# Substitutions in a nanobody against hydroxyisourate hydrolase

The target was hydroxyisourate hydrolase from Hyphomicrobiales, and the binder was a 118-residue nanobody. All structures and effects on binding here are computed estimates, not measurements.

Target sequence: MPGISIHAVDIGRGAAAKGLRVRVDRIGDETSTFVADGLVGANGLVNAAALGGVMPSGVYEATFYIGEYLAAGGTTPTFLDIVPFRFAINDPESHCHLPFKFTPYGFSCFRGAE

Starting design: QVQLQESGGGLVQAGGSLRLSCAASGTISSINIMGWYRQAPGKEREFVATINEGGIASYADSVKGRFTISRDNAKNTVYLQMNSLKPEDTAVYYCAVYVKNRVLRRYWGQGTQVTVSS

Predicted starting complex, target first:
């Protein structure tokens, strides 16, 4: 199945990061092209229908709005605010899964298994 | 080359309401995310609310249920309806817009004062 899935976990709370805003863009030589945005749902996946479409080979960037997520949950953000994660898609027929795990002070993001 | 103009601030008694507006102008191709931040004296600027082009909003816990963000995409204008105001809401309120070229940039307005008397 083609497309991008992003699964976000708030490690500090031990839960899916429901309500985290995530935006995905395709990065060109001069500009970027909007792909999708949405909020992480209760299942931890970003709810954005456009992420399920075929993604041409190229460079992409996921942007995670951690500061507003923390504030929405009653935590004052003092370190992480917005995290970009730039990655490549080289096989549009394959699915690209990105686990994103974070605390207020650090994160990991990587190409995951489906 | 994005210019932001806030309006609607003022003095109001606790329990009252205000509606803030922010119009974006200048070299604007498409603004996907617009929002509001605030800064009280002696404190760091803090998130209040954001809204995307599709109307999906996020709110700081301290304002949920009392504030409503909305936008008019045709006018590139974002609004903040503030109800049940508390003295703790006293701050300068800043409009923010996010523009992504190859790097995400956040543009700020000059701010509008909201003062809530007890």
């Amino acid at each position: 199945m083609p497309g991008i899935s992003i699964h976000a976990v708030d490690i500090g709370r031990g839960a899916a990061a429901k309500g985290l805003r995530v935006r995905v863009d395709r990065i060109g030589d001069e500009t970027s092209t909007f792909v999708a945005d949405g909020l992480v749902g209760a299942n931890g996946l970003v709810n954005a229908a456009a992420l399920g479409g075929v993604m041409p080979s190229g460079v992409y960037e996921a942007t995670f709005y951690i500061g507003e997520y923390l504030a929405a949950g009653g935590t004052t953000p003092t370190f992480l605010d917005i995290v970009p994660f730039r990655f490549a898609i080289n096989d549009p027929e394959s699915h690209c899964h990105l686990p994103f795990k974070f605390t207020p002070y650090g994160f990991s993001c990587f190409r995951g298994a489906e | 080359q994005v210019q932001l103009q806030e309006s609607g601030g003022g003095l109001v008694q606790a329990g009252g309401s205000l509606r803030l507006s922010c119009a974006a102008s200048g070299t604007i191709s498409s603004i996907n995310i617009m929002g509001w931040y605030r800064q009280a004296p002696g404190k760091e600027r803090e998130f209040v609310a954001t809204i995307n082009e599709g109307g999906i909003a996020s709110y700081a816990d301290s304002v949920k249920g009392r504030f409503t963000i909305s936008r008019d995409n045709a006018k590139n204008t974002v609004y903040l309806q503030m109800n049940s105001l508390k003295p703790e809401d006293t701050a300068v309120y800043y409009c923010a817009v996010y523009v992504k070229n190859r790097v995400l940039r956040r543009y700020w307005g000059q701010g509008t004062q909201v003062t809530v008397s007890s």

Numbering is sequential along each chain, not by an antibody scheme.

The starting design lay across the target's strands and an adjoining helix. In CDR1, N32 hydrogen-bonded to target D37 and touched target R23 and F34, while I33 rested against target R21 and Y65. In CDR2, T50 hydrogen-bonded to target R21 and E68, and N52 to target D37. In CDR3, Y98 and L104 covered target Y65 and I82, and R106 formed a salt bridge with target D81. Framework residues F47, D61 and K64 met the helix around target A71 and A72.

## 1. N32F + N52Y

The binder with N32F + N52Y was predicted to underperform the starting design by a wide margin. Both asparagines had hydrogen-bonded to target D37, and the variant could not be placed reliably. Aromatic rings may have crowded this polar spot, though neither substitution was isolated.

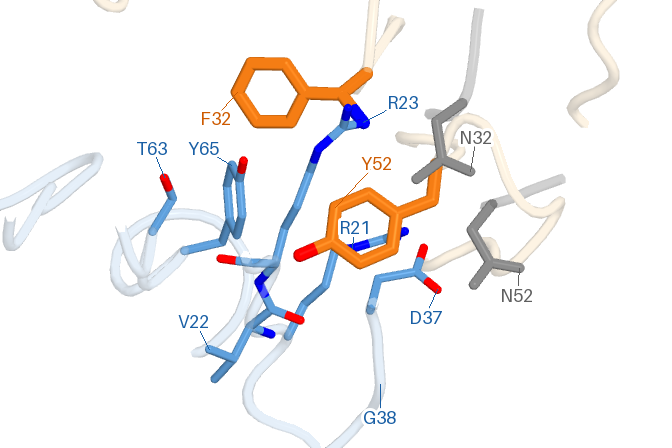
N32F and N52Y near target R21, R23, D37 and Y65, with old side chains gray, new ones orange and target residues blue. Each close-up shows one of several predicted models, with close polar atoms joined by dashes; the discussion ignores those that don't recur across predictions.

## 2. L104I

Checked in silico, L104I looked like a major downgrade. Isoleucine touched target Y65 and I82 just as leucine had, so the local contacts did not explain the result. Farther away, binder D61 moved its backbone hydrogen bond from target A71 to A72, and binder K64 lost its bond to A72.

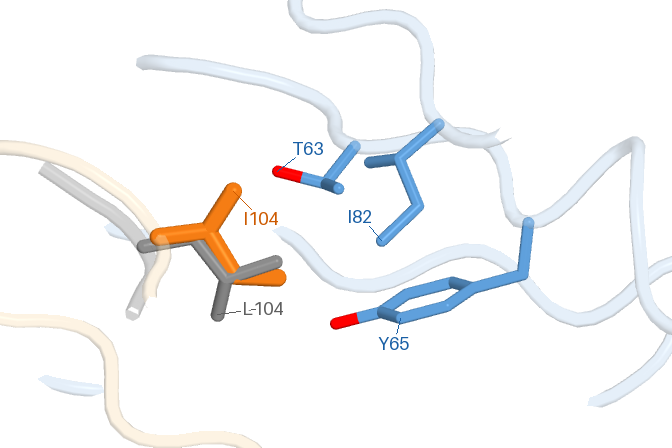
L104I beside target T63, Y65 and I82.

## 3. A57R + R106L

For predicted binding, A57R + R106L was strongly detrimental. A57 had only grazed target R21 and L39, whereas R106 had paired with target D81. No dependable complex emerged. Leucine cannot make that salt bridge, and arginine at 57 would bring positive charge near target R21, so either could have been responsible.

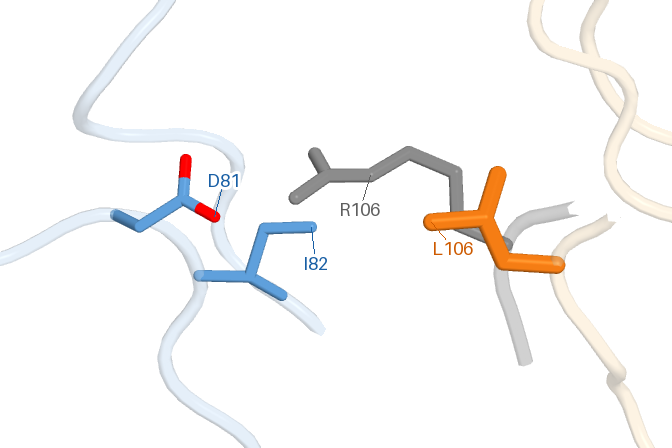
R106L overlaid on the earlier pose, near target D81 and I82.

## 4. T50L

Upon T50L, the complex was predicted to form far less readily. The threonine had hydrogen-bonded to target R21 and E68, and with leucine the binder found no convincing placement. A larger side chain with no hydroxyl probably suited these charged partners poorly.

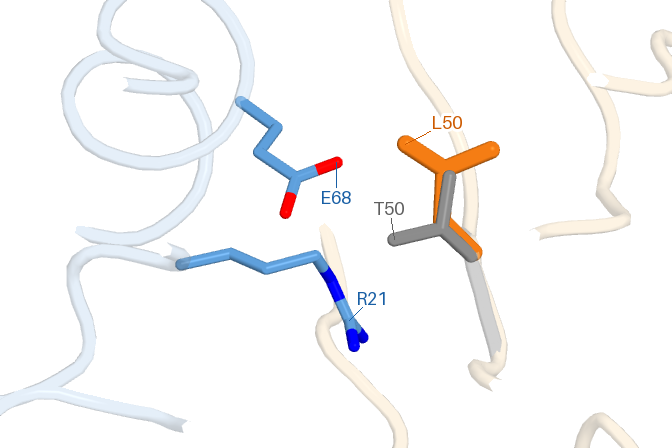
T50L overlaid on the earlier pose, near target R21 and E68.

## 5. N52W

Should N52W be made, recognition of the target was expected to deteriorate sharply. N52 had lain against target D37 and hydrogen-bonded to it, while the tryptophan variant had no reliable pose. Together with the tyrosine in design 1, this suggested little room for a ring here.

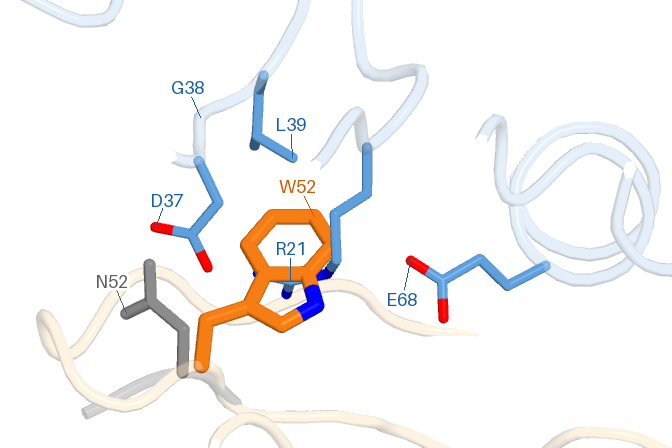
N52W overlaid on the earlier pose, near target R21, D37 and L39.

## 6. I33V

The binder with I33V was predicted to underperform the working design, still the starting sequence. Valine kept the contact with target Y65 but no longer reached target R21. Isoleucine's extra carbon apparently let it span both.

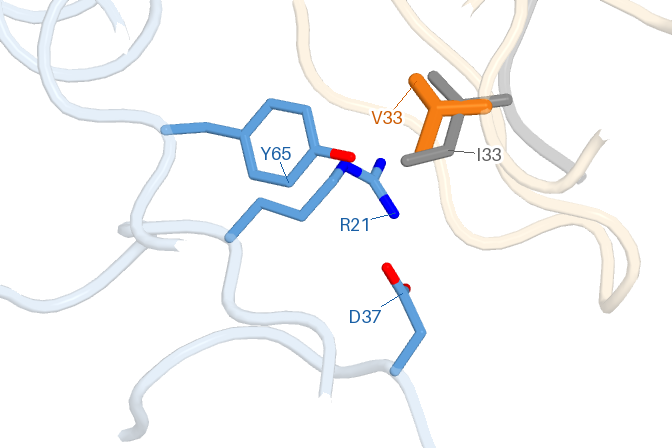
I33V beside target R21, D37 and Y65.

## 7. S30R + I51L

Checked in silico, S30R + I51L looked like an upgrade, and it became the working design. S30 had made no lasting contact, whereas the longer arginine lay against the ring of target F34. Binder residue 51 only brushed target R21 before and after. The new contact was a plausible cause, but the substitutions were not separated.

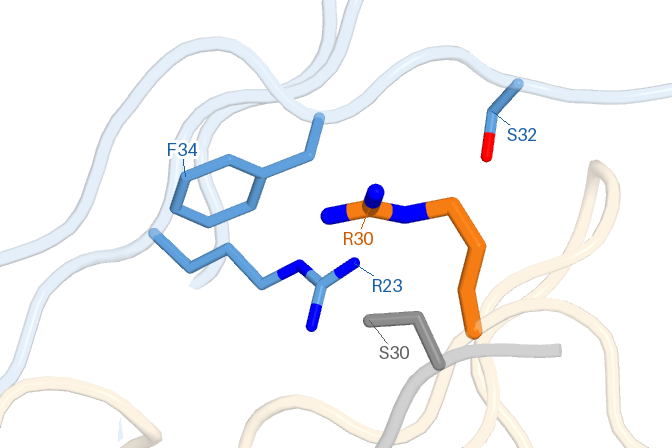
S30R near target R23, S32 and F34.

## 8. N101I + R106S

For modelled binding, N101I + R106S was highly detrimental. N101 had made backbone hydrogen bonds with target S32, and R106 the salt bridge with target D81. The variant could not be positioned with confidence. As in design 3, this hinted that the salt bridge mattered, though isoleucine might also have distorted CDR3.

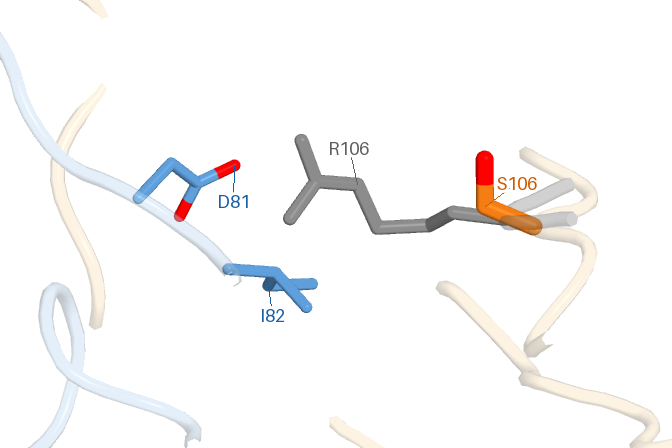
R106S overlaid on the earlier pose, near target D81 and I82.

## 9. N52S + K100Q

Upon N52S + K100Q, the complex was predicted to form more readily, and both were carried forward. The smaller serine kept the hydrogen bond to target D37. K100 had touched target D25 and paired with target E61, while glutamine found no regular partner.

The binder also shifted. Its N32 left target F34 and D37 for R23, its E44 hydrogen-bonded to target T76, and its F47 reached target A72, while its D61 lost the backbone bond to target A71. The new seating may have outweighed the lost salt bridge, but neither substitution could be credited alone.

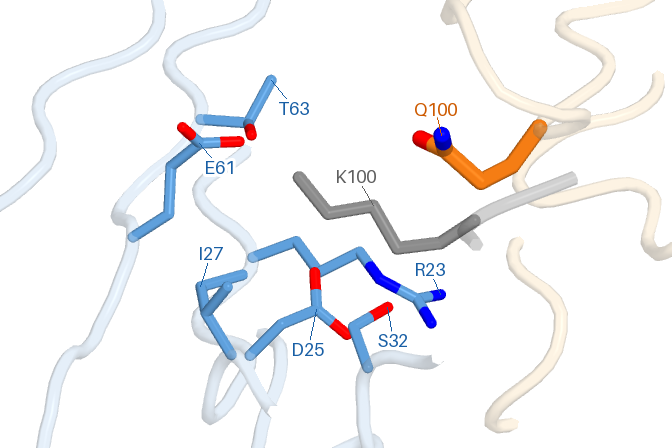
K100Q near target D25, S32 and E61.

## 10. S58G + Y98D

Should S58G + Y98D be made, recognition was expected to deteriorate greatly. Y98 had covered target Y65, D81 and I82 and hydrogen-bonded to D81, whereas aspartate only hydrogen-bonded to Y65. Binder residue 58 made marginal contact either way. The pose moved, breaking the salt bridge from binder E53 to target R23 and the bond from binder E44 to target T76. Losing the ring and placing an acid near target D81 seemed the likelier cause, although glycine may have loosened CDR2.

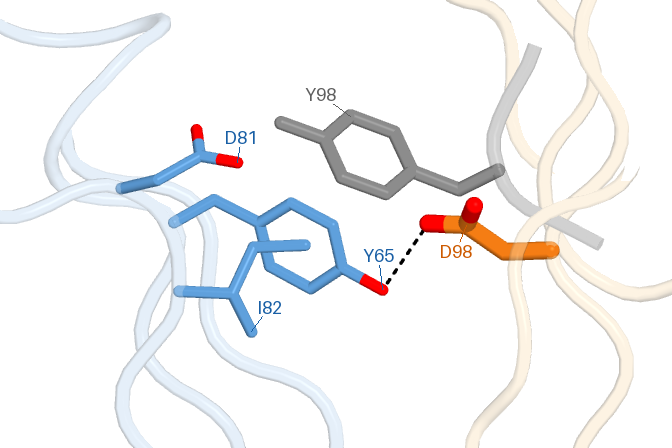
Y98D beside target Y65, D81 and I82.

## 11. S58I

The binder with S58I was predicted to outbind the working design, and replaced it. Serine had only skimmed target R21, L39 and E68, but isoleucine settled against R21 and L39. It probably filled spare room beside the leucine and the arginine's hydrocarbon stem. Binder S52 also gained a hydrogen bond to target R21 and binder I56 a contact with target D37, while binder F47 left target E68.

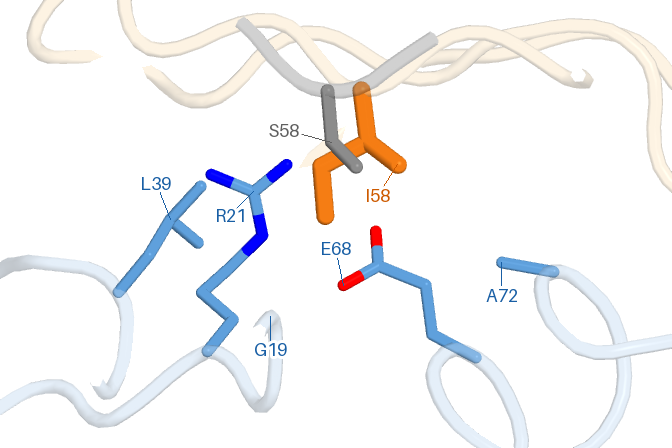
S58I near target R21, L39 and E68.

## 12. I33K + S52D

Checked in silico, I33K + S52D looked like a severe downgrade. I33 had rested against target R21 and Y65, and S52 had hydrogen-bonded to target R21 and D37. No trustworthy pose remained. Each new charge might have faced its like: lysine near target R21, and aspartate near target D37.

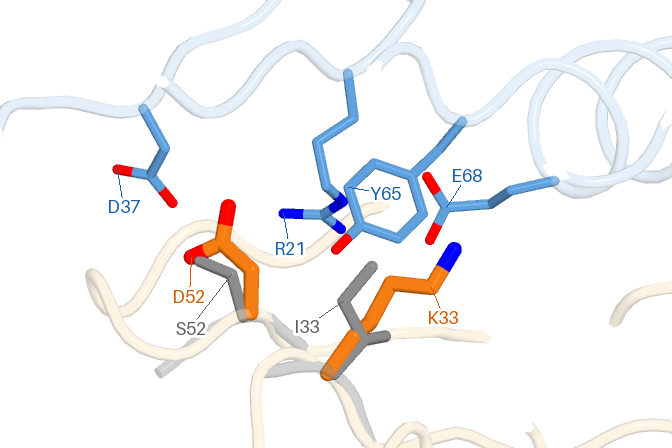
I33K and S52D overlaid on the earlier pose, near target R21, D37 and Y65.

## 13. N32V

For predicted binding, N32V was detrimental. In the working design, N32 hydrogen-bonded to target R23 and Y65; valine merely touched R23. Binder Y98 also lost its contact with target Y65 and its bond to target D81, and binder E44 its bond to target T76. New contacts from binder R30 and F47 did not compensate, suggesting that the amide helped seat the wider interface.

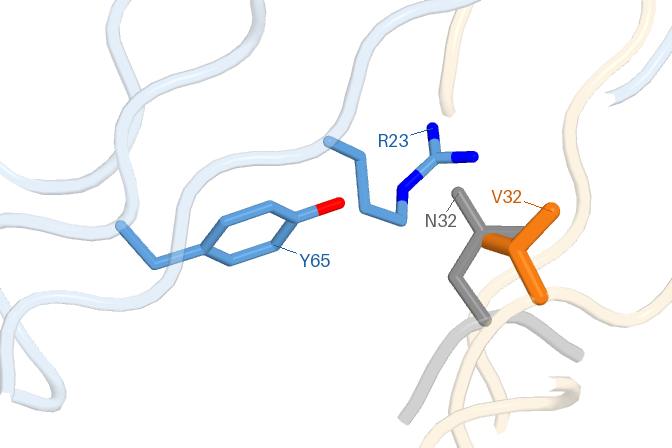
N32V beside target R23 and Y65.

## 14. N32D + L104F

Upon N32D + L104F, the complex was predicted to form less readily. Aspartate kept the hydrogen bond to target Y65 and formed a salt bridge with target R23. Phenylalanine kept leucine's contact with target I82 but traded Y65 for T63. Either that trade or the cost of burying a charge could have offset the salt bridge.

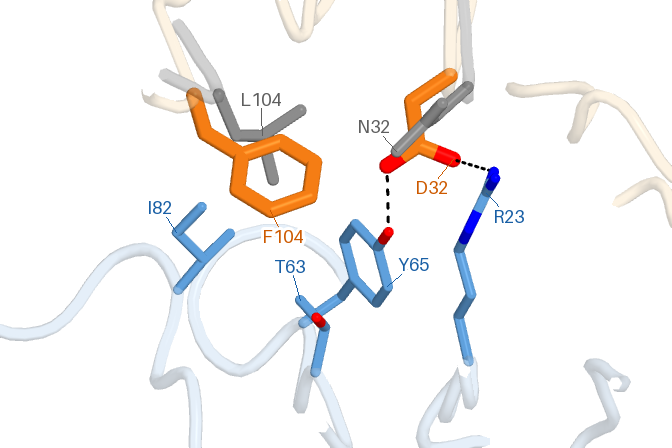
N32D and L104F near target R23, T63, Y65 and I82.

## 15. L51I + S52N

Should L51I + S52N be made, restoring both starting residues, recognition was expected to deteriorate. Binder residue 51 still only grazed target R21. Asparagine kept serine's hydrogen bond to target D37 but touched R21 without bonding to it, and binder I56 lost contact with D37. This pointed to serine as the better fit, though position 51 may have contributed.

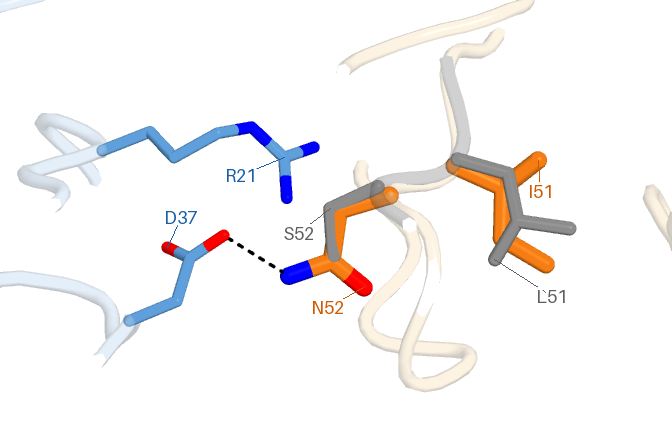
L51I and S52N near target R21 and D37.

## 16. N32E + I56Y

The binder with N32E + I56Y was predicted to fall far short of the working design. Glutamate kept the hydrogen bond to target Y65 and formed a salt bridge with target R23, but came close to the like-charged target D25. Tyrosine retained isoleucine's contacts with target R21, D37 and L39 and added G38. Binder Y98, however, lost its packing against target Y65 and D81. Repulsion or added bulk may have unsettled the interface.

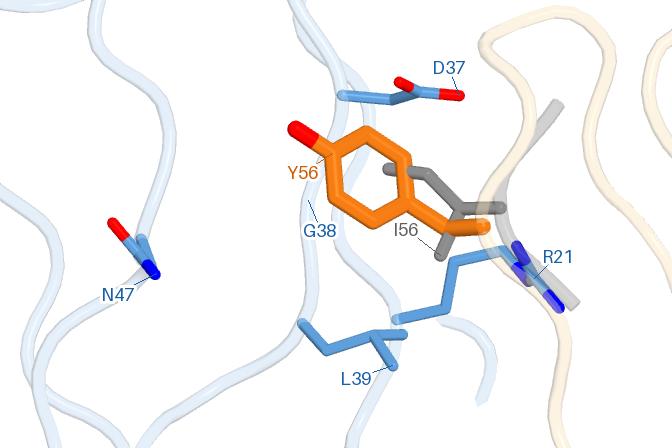
I56Y near target R21, D37, G38 and L39.

## The final design

Design 11 was the best overall, carrying S30R + I51L + N52S + S58I + K100Q. It was predicted to bind far better than the starting design, with a confidently modelled interface.

Final sequence: QVQLQESGGGLVQAGGSLRLSCAASGTISRINIMGWYRQAPGKEREFVATLSEGGIAIYADSVKGRFTISRDNAKNTVYLQMNSLKPEDTAVYYCAVYVQNRVLRRYWGQGTQVTVSS

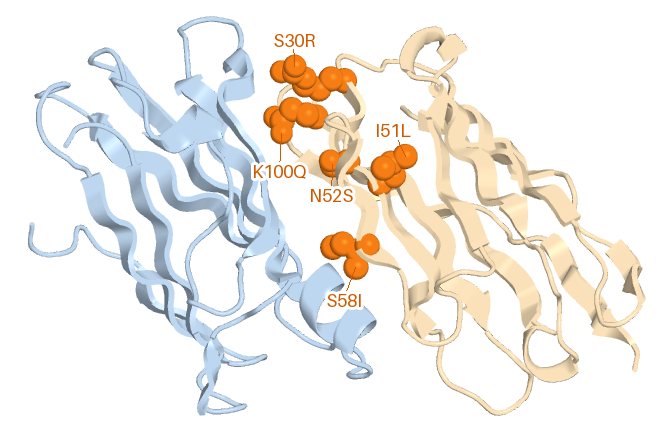
The final complex, with the target pale blue, the binder pale orange and side chains that differ from the start as orange spheres.

## What the predictions favored

Around target R21, D37 and E68, the predictions favored small hydroxyl side chains, binder T50 and S52, flanked by hydrophobic I33, I56 and I58. Single substitutions argued against leucine at 50, tryptophan at 52 and valine at 33, and for isoleucine over serine at 58, beside target L39.

At target R23 and Y65, they favored a neutral hydrogen-bonding side chain, binder N32, with binder E53 supplying the salt bridge to R23. Valine at 32 fared worse, as did the paired designs with an acid or a ring there.

At target Y65, D81 and I82, they favored binder Y98 for its ring and hydroxyl, leucine specifically at 104, and the positive charge of R106, although positions 98 and 106 were only changed in pairs. Framework E44 and F47 completed the interface at target T76 and the helix.

The case for binder R30, L51 and Q100 was less certain, since none was isolated and R30 ended near the like-charged target R23 without its F34 contact. Overall, the predictions favored filling spare hydrophobic space while keeping bulk and mismatched charge away from the hydrogen-bonded center.